Engineer: The target is a phage protein from Bacillota, possibly a single domain: MLKQKTVKINGKEFTIQRIPFKSYMDMIDRHSNKYGILMKSPYIEELFKHCVINPKIKMSDFDDDFETAGKLVNEIESFLQTKVNPSSSEKESKE

The starting nanobody is: QVQLVESGGGLVQPGGSLRLSCAASGFILIFYAVNWYRQVPGQGLEWVTSIRLTGITNYADSVKGRFTVSRDNPKSTVSLQMNSLKPEDTGVYYCMARSAGLSSDGHWGQGTQVTVSS

Predicted starting complex, target first:
């Protein structure tokens, strides 16, 4: 089971999950042009689909709340790019 | 300190070779796409090559087949092997590290001079 955590953003809770390292690298390169410039919309859409477990969301859910969407992406990217403890089994039930 | 530093420039005769290096410190290069640009005298910046996170490379037509970009993530370096150099390759070469995620952060090196002349 991939590691998960719960974050609270502007009063809303999200359960986010890591994905395999290769999958994340491939996701970035798949949505980048030859200069390495990211196509933001398809990247964020795929990130939400694979990394946000609960609640189920889509980008249009944030049409009135750009700040929450931006903070959520930052939380996901930080979670994917940091080392997790080997004993993270204590996070079986997510808060 | 966040730094990106080029090295390996110099004076070389036409047909010669140089190997440029771009070394990162203070940040993790593995999450960055890296581009090489060159400033040719009297012209704007010209994109030369890129290497993305998984090692996918792209080259400008003017250098394709002569230049090879590579990355060494454990050493936090990117290298540009330049073969069959021509006078029109003369310029200041810059590496630029572009963040992979939504961050708009990029890091530029100071540049290294390459001069191809008889």
């Amino acid at each position: 089971m991939l590691k998960q955590k719960t974050v609270k953003i502007n009063g809303k809770e999200f359960t986010i999950q890591r994905i395999p390292f290769k999958s994340y690298m491939d996701m970035i390169d798949r949505h980048s042009n030859k200069y390495g410039i990211l196509m933001k919309s398809p990247y964020i859409e795929e990130l939400f689909k694979h990394c946000v477990i609960n609640p189920k969301i889509k980008m249009s859910d944030f049409d009135d709340d750009f700040e929450t969407a931006g903070k959520l992406v930052n939380e996901i990217e930080s979670f994917l790019q940091t080392k997790v403890n080997p004993s993270s089994s204590e996070k079986e039930s997510k808060e | 300190q966040v730094q990106l530093v080029e090295s390996g420039g110099g004076l070389v005769q036409p047909g010669g070779s140089l190997r440029l290096s771009c070394a990162a410190s203070g940040f993790i290069l593995i999450f960055y796409a890296v581009n090489w640009y060159r400033q040719v005298p009297g012209q704007g910046l010209e994109w030369v090559t890129s290497i993305r996170l998984t090692g996918i490379t792209n080259y400008a037509d003017s250098v394709k087949g002569r230049f090879t970009v590579s990355r060494d993530n454990p050493k936090s370096t990117v290298s540009l092997q330049m073969n069959s150099l021509k006078p029109e390759d003369t310029g200041v070469y810059y590496c630029m590290a572009r963040s992979a995620g939504l961050s708009s952060d990029g890091h530029w090196g100071q540049g290294t001079q390459v001069t191809v002349s008889s």

How does it sit?

Analyst: Its CDR1 covers a hydrophobic patch around target F21, Y24 and M25. CDR2 holds target D29 and, with binder N35 and W47, the loop from target S32 to G36. CDR3 reaches target I37 and the helices bearing Y43 and E77. Numbering is sequential along each chain. All structures and outcomes here are computed, not measured.

Engineer: Call the best design so far the template. What does I to V at position 30 do?

Analyst: Binder I30 rests against target F21. Predicted affinity is about unchanged, so the template stays. Valine still reaches F21, suggesting the extra methyl group is dispensable.

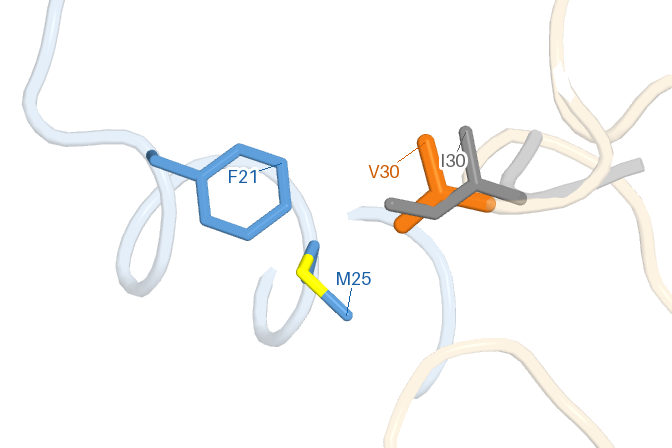
I to V at position 30 near target F21 and M25, with the old side chain gray, the new orange and the target blue. The close-ups each come from a single predicted structure, whose polar contacts are dashed; some don't hold up in repeat predictions, and the text doesn't count them.

Engineer: And T to N at position 54, with R to F at position 98?

Analyst: T54 contacts target M25 and hydrogen-bonds to target D29, while R98 lies against target I37. The design ranks far worse. It has no reliable pose; disturbed bonding to D29 is plausible, but neither replacement can be singled out.

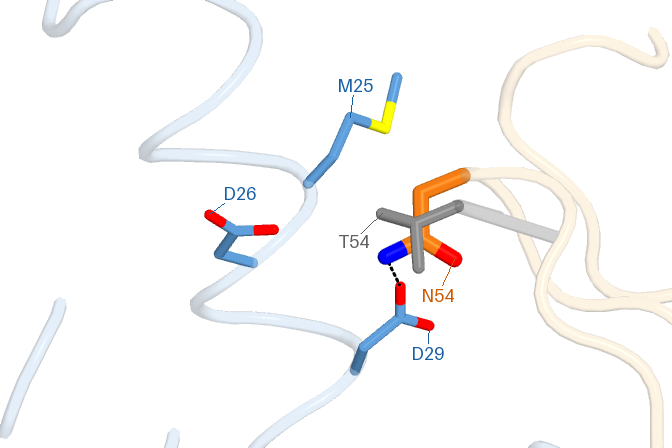
T to N at position 54 near target M25, D26 and D29.

Engineer: What about N to D at position 35, with R to K at position 98?

Analyst: Binder N35 hydrogen-bonds to the backbone of target Y35, and R98 meets target I37. Predicted affinity falls sharply, and the placement is uncertain. Lysine keeps the charge but changes the shape, while aspartate loses asparagine's hydrogen-bond donor. Either could matter.

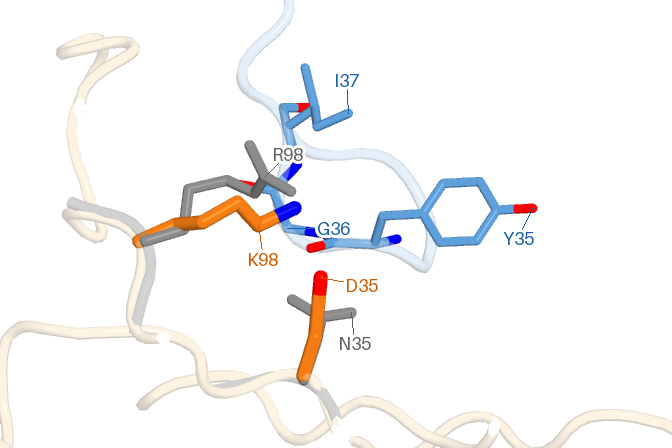
N to D at position 35 and R to K at position 98, overlaid on the earlier pose near target Y35, G36 and I37.

Engineer: How does G to L at position 101 fare?

Analyst: G101 only grazes target I28, L38, Y43 and E77. The design ranks about level and is not kept. Leucine meets target I28 and Q81, but binder F31, A100 and L102 each give up contact, which may cancel the gain.

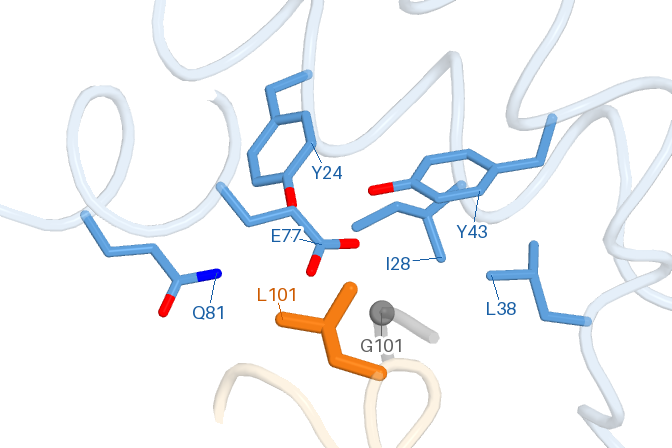
G to L at position 101 near target I28, E77 and Q81.

Engineer: Take F to M at position 31, with N to D at position 35.

Analyst: F31 nestles among target F21, Y24, M25 and Q81; N35 bonds to the target's Y35 backbone. The predicted effect is strongly negative, with no dependable pose. Aspartate 35 again accompanies a large drop, though losing the aromatic ring could also contribute.

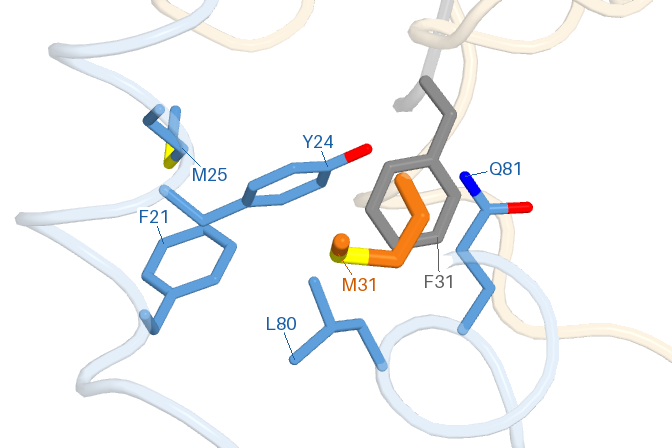
F to M at position 31 near target F21, Y24, M25 and Q81.

Engineer: And F to E at position 31, with R to H at position 98?

Analyst: F31 occupies that hydrophobic patch, and R98 leans on target I37. This design badly underperforms in silico. Its contacts are unresolved. Burying glutamate would probably be costly, but the histidine's share is unknown.

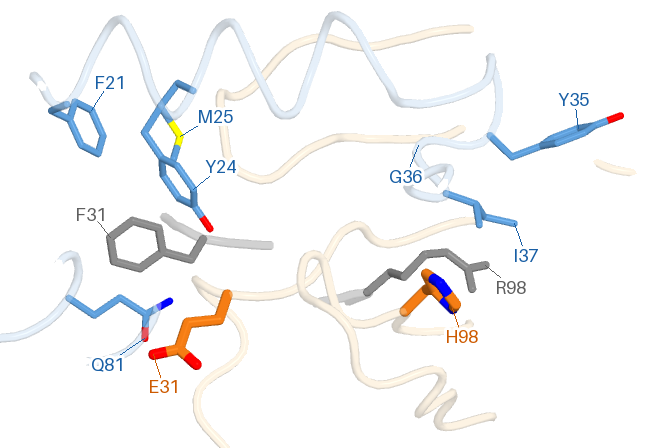
F to E at position 31 and R to H at position 98 near target F21, Y24 and I37.

Engineer: What of R to V at position 52, with G to D at position 101?

Analyst: R52 hydrogen-bonds to the target backbone at D29, S32 and N33; G101 sits loosely near target E77. Predicted affinity falls steeply, and no trustworthy pose emerges. Valine may be too short to reach the loop, and aspartate might repel E77.

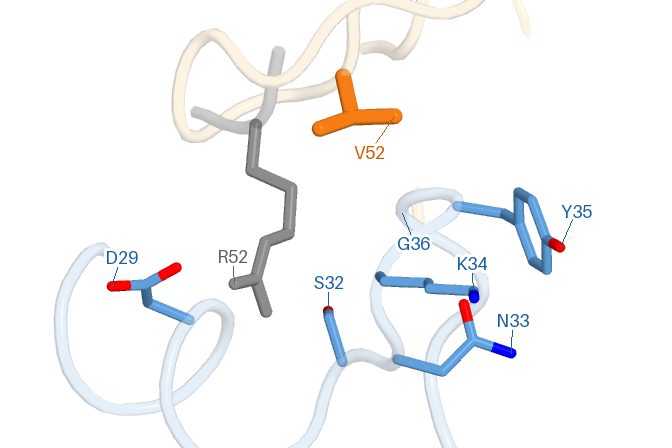
R to V at position 52 near target D29, S32 and N33.

Engineer: Consider A to S at position 33, with A to Q at position 100.

Analyst: Binder A33 skims target Y35 and G36, and A100 sits against target I28. The design ranks much worse, without a credible placement. Glutamine may crowd a space suited to alanine, though serine could share the blame.

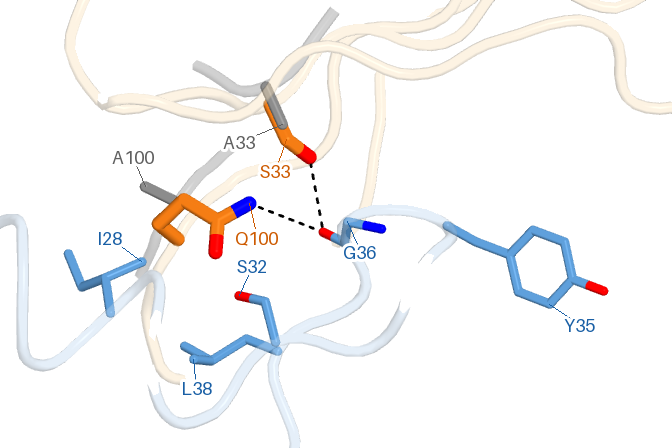
A to S at position 33 and A to Q at position 100 near target I28, Y35 and G36.

Engineer: How about I to V at position 30, with G to R at position 101?

Analyst: I30 touches target F21, while G101 hardly engages. The design ranks better and becomes the template. V30 contacts target F21 and M25. R101 forms a salt bridge with target E77 and hydrogen-bonds to target N74 and S78. Since V30 alone is neutral, arginine's fit to this polar patch likely explains the gain.

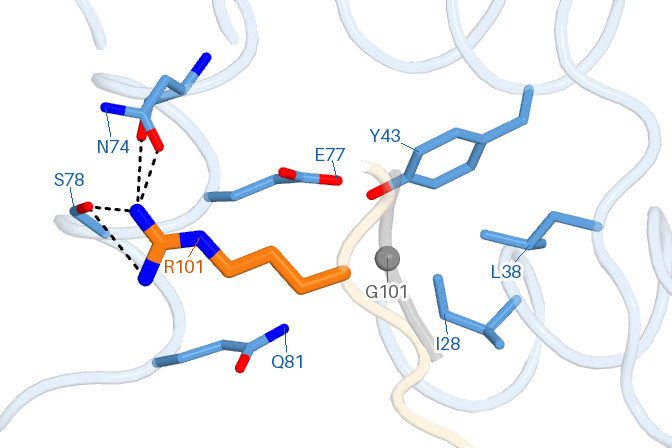
G to R at position 101 near target N74, E77 and S78.

Engineer: And L to V at position 102, with D to V at position 105?

Analyst: L102 lies among target L38, K40, Y43 and I44, its backbone bonded to target E77; D105 has no lasting contact. Predicted affinity rises, and both replacements join the template. V102 trades target L38 for V73, and binder A100 gains a backbone hydrogen bond to target Q81, while binder R52 and R98 lose some bonding. The smaller side chain may seat better, but V105, though off the interface, could contribute.

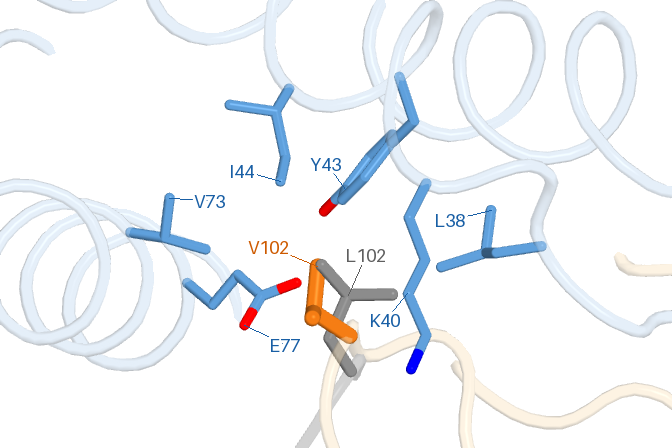
L to V at position 102 near target K40, Y43, I44 and V73.

Engineer: What does I to T at position 28 do?

Analyst: The binder's I28 just brushes target Q81. The predicted effect is positive, so threonine is carried forward. It makes no stable target contact, although binder I56 now meets target D29. A polar residue may suit this peripheral spot, but the contacts offer no clear explanation.

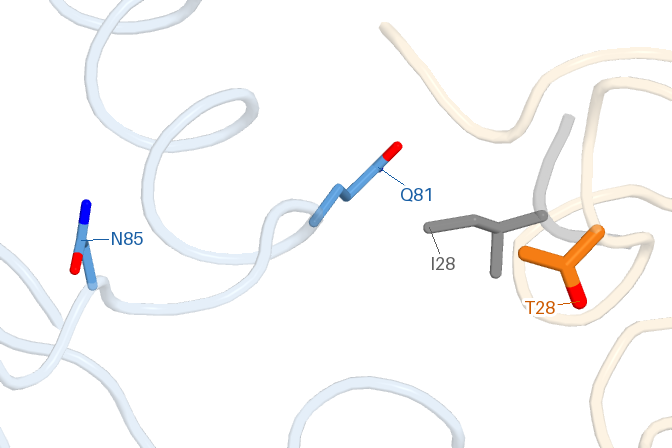
I to T at binder position 28 near target Q81 and N85.

Engineer: Take R to H at both positions 52 and 98.

Analyst: R52 now bonds to the target backbone at D29 and S32, and R98 rests on target I37. The design underperforms the template in silico. H52 bonds instead to the backbone of target K34 and G36, and H98 retains I37. Losing the reach to D29 may matter, but the replacements are not separated.

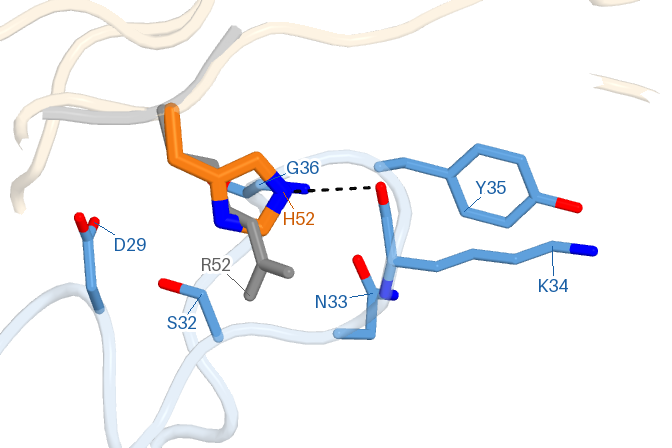
R to H at position 52 near target D29, S32, K34 and G36.

Engineer: What about V to H at position 102?

Analyst: V102 fits among target K40, Y43, I44 and V73. Predicted affinity falls, so valine stays. Histidine merely grazes target E77, and binder A100 and R101 lose their hydrogen bonds to target Q81 and N74, respectively. The larger, polar ring probably fits the pocket poorly and shifts its neighbors.

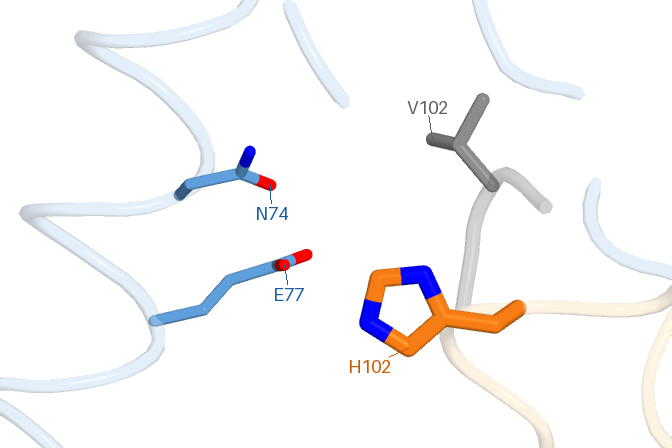
V to H at position 102 near target N74 and E77, with the old binder overlaid on the new pose.

Engineer: How does G to E at position 106 fare?

Analyst: G106 has no persistent contact with the target. The design outperforms the template in silico and replaces it. Glutamate also stays clear of the target, while binder R98 gains a hydrogen bond to the target's Y35 backbone. An indirect effect on CDR3's shape is possible.

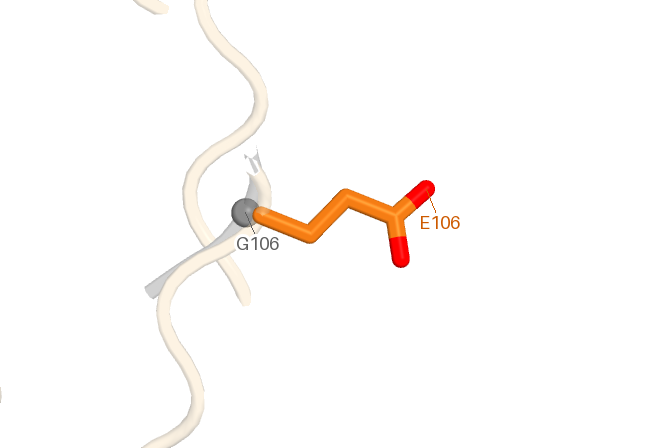
G to E at position 106, with no target residue close enough to draw.

Engineer: And F to Q at position 31, with R to F at position 98?

Analyst: F31 covers target F21, Y24, M25 and Q81; R98 holds target Y35 and I37. The design ranks far worse, and its pose is unreliable. Glutamine probably suits the hydrophobic patch poorly, and phenylalanine cannot supply arginine's hydrogen bond, so either may be responsible.

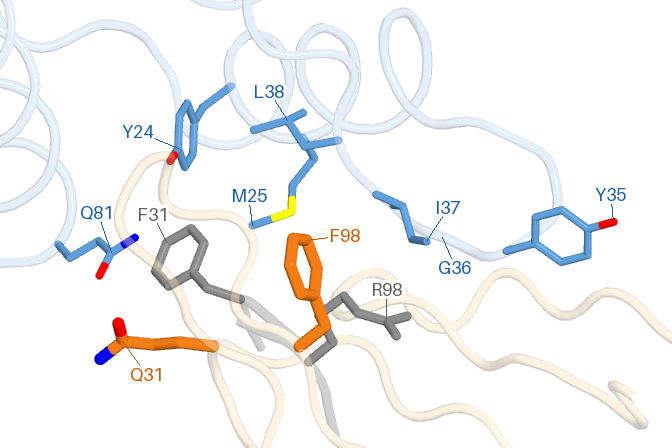
F to Q at position 31 and R to F at position 98 near target Y24, M25, Y35 and I37.

Engineer: What of R to F at position 52?

Analyst: R52 bonds to the backbone of target D29 and S32 and touches target N33 and G36. Predicted affinity holds about steady, and the template stays. Phenylalanine lies against target D29, S32, K34 and G36, suggesting that broad packing can substitute for those hydrogen bonds.

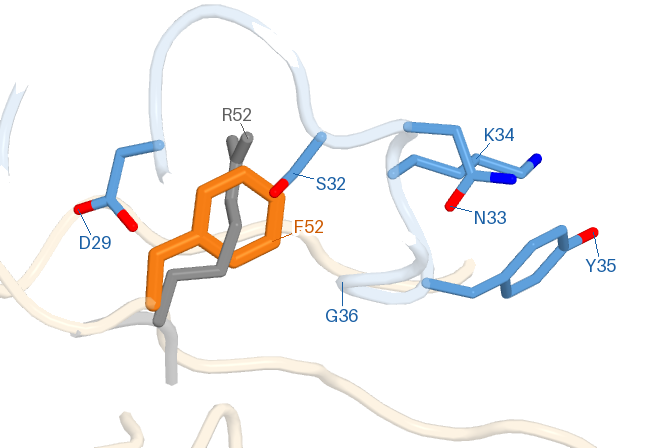
R to F at position 52 near target D29, S32, K34 and G36.

Engineer: Which design is best overall?

Analyst: The one carrying T28, V30, R101, V102, V105 and E106. It ranks far better than the start, with a confidently predicted interface: QVQLVESGGGLVQPGGSLRLSCAASGFTLVFYAVNWYRQVPGQGLEWVTSIRLTGITNYADSVKGRFTVSRDNPKSTVSLQMNSLKPEDTGVYYCMARSARVSSVEHWGQGTQVTVSS

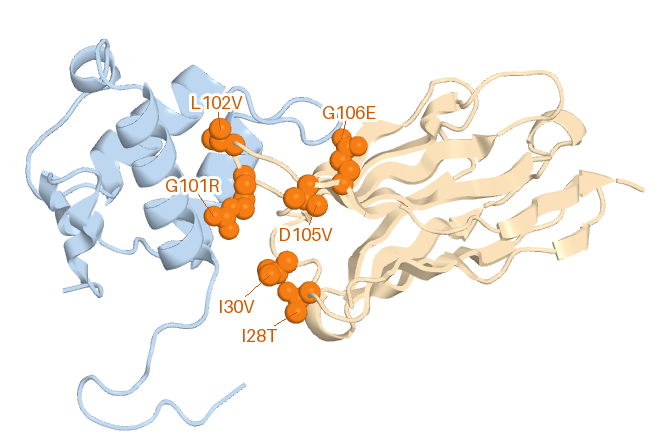
The final complex, with the target pale blue, the binder pale orange and side chains that differ from the start as orange spheres.

Engineer: So what does this target want from a binder?

Analyst: The predictions favor arginine at binder position 101, facing target E77, N74 and S78, and a compact hydrophobic residue at 102, beside target Y43, I44 and V73. Position 52 appears to need a large side chain that reaches target D29, either arginine or phenylalanine. Away from direct contact, they favor threonine at 28 and glutamate at 106.

They also favor keeping binder F31 on the hydrophobic patch, N35 and R98 bonded to the target's Y35 backbone, T54 on target D29 and a small residue at 100, though that evidence comes from paired replacements. They argue against histidine at 102 and, less certainly, against polar residues at 31, valine or histidine at 52, and aspartate at 35 or 101.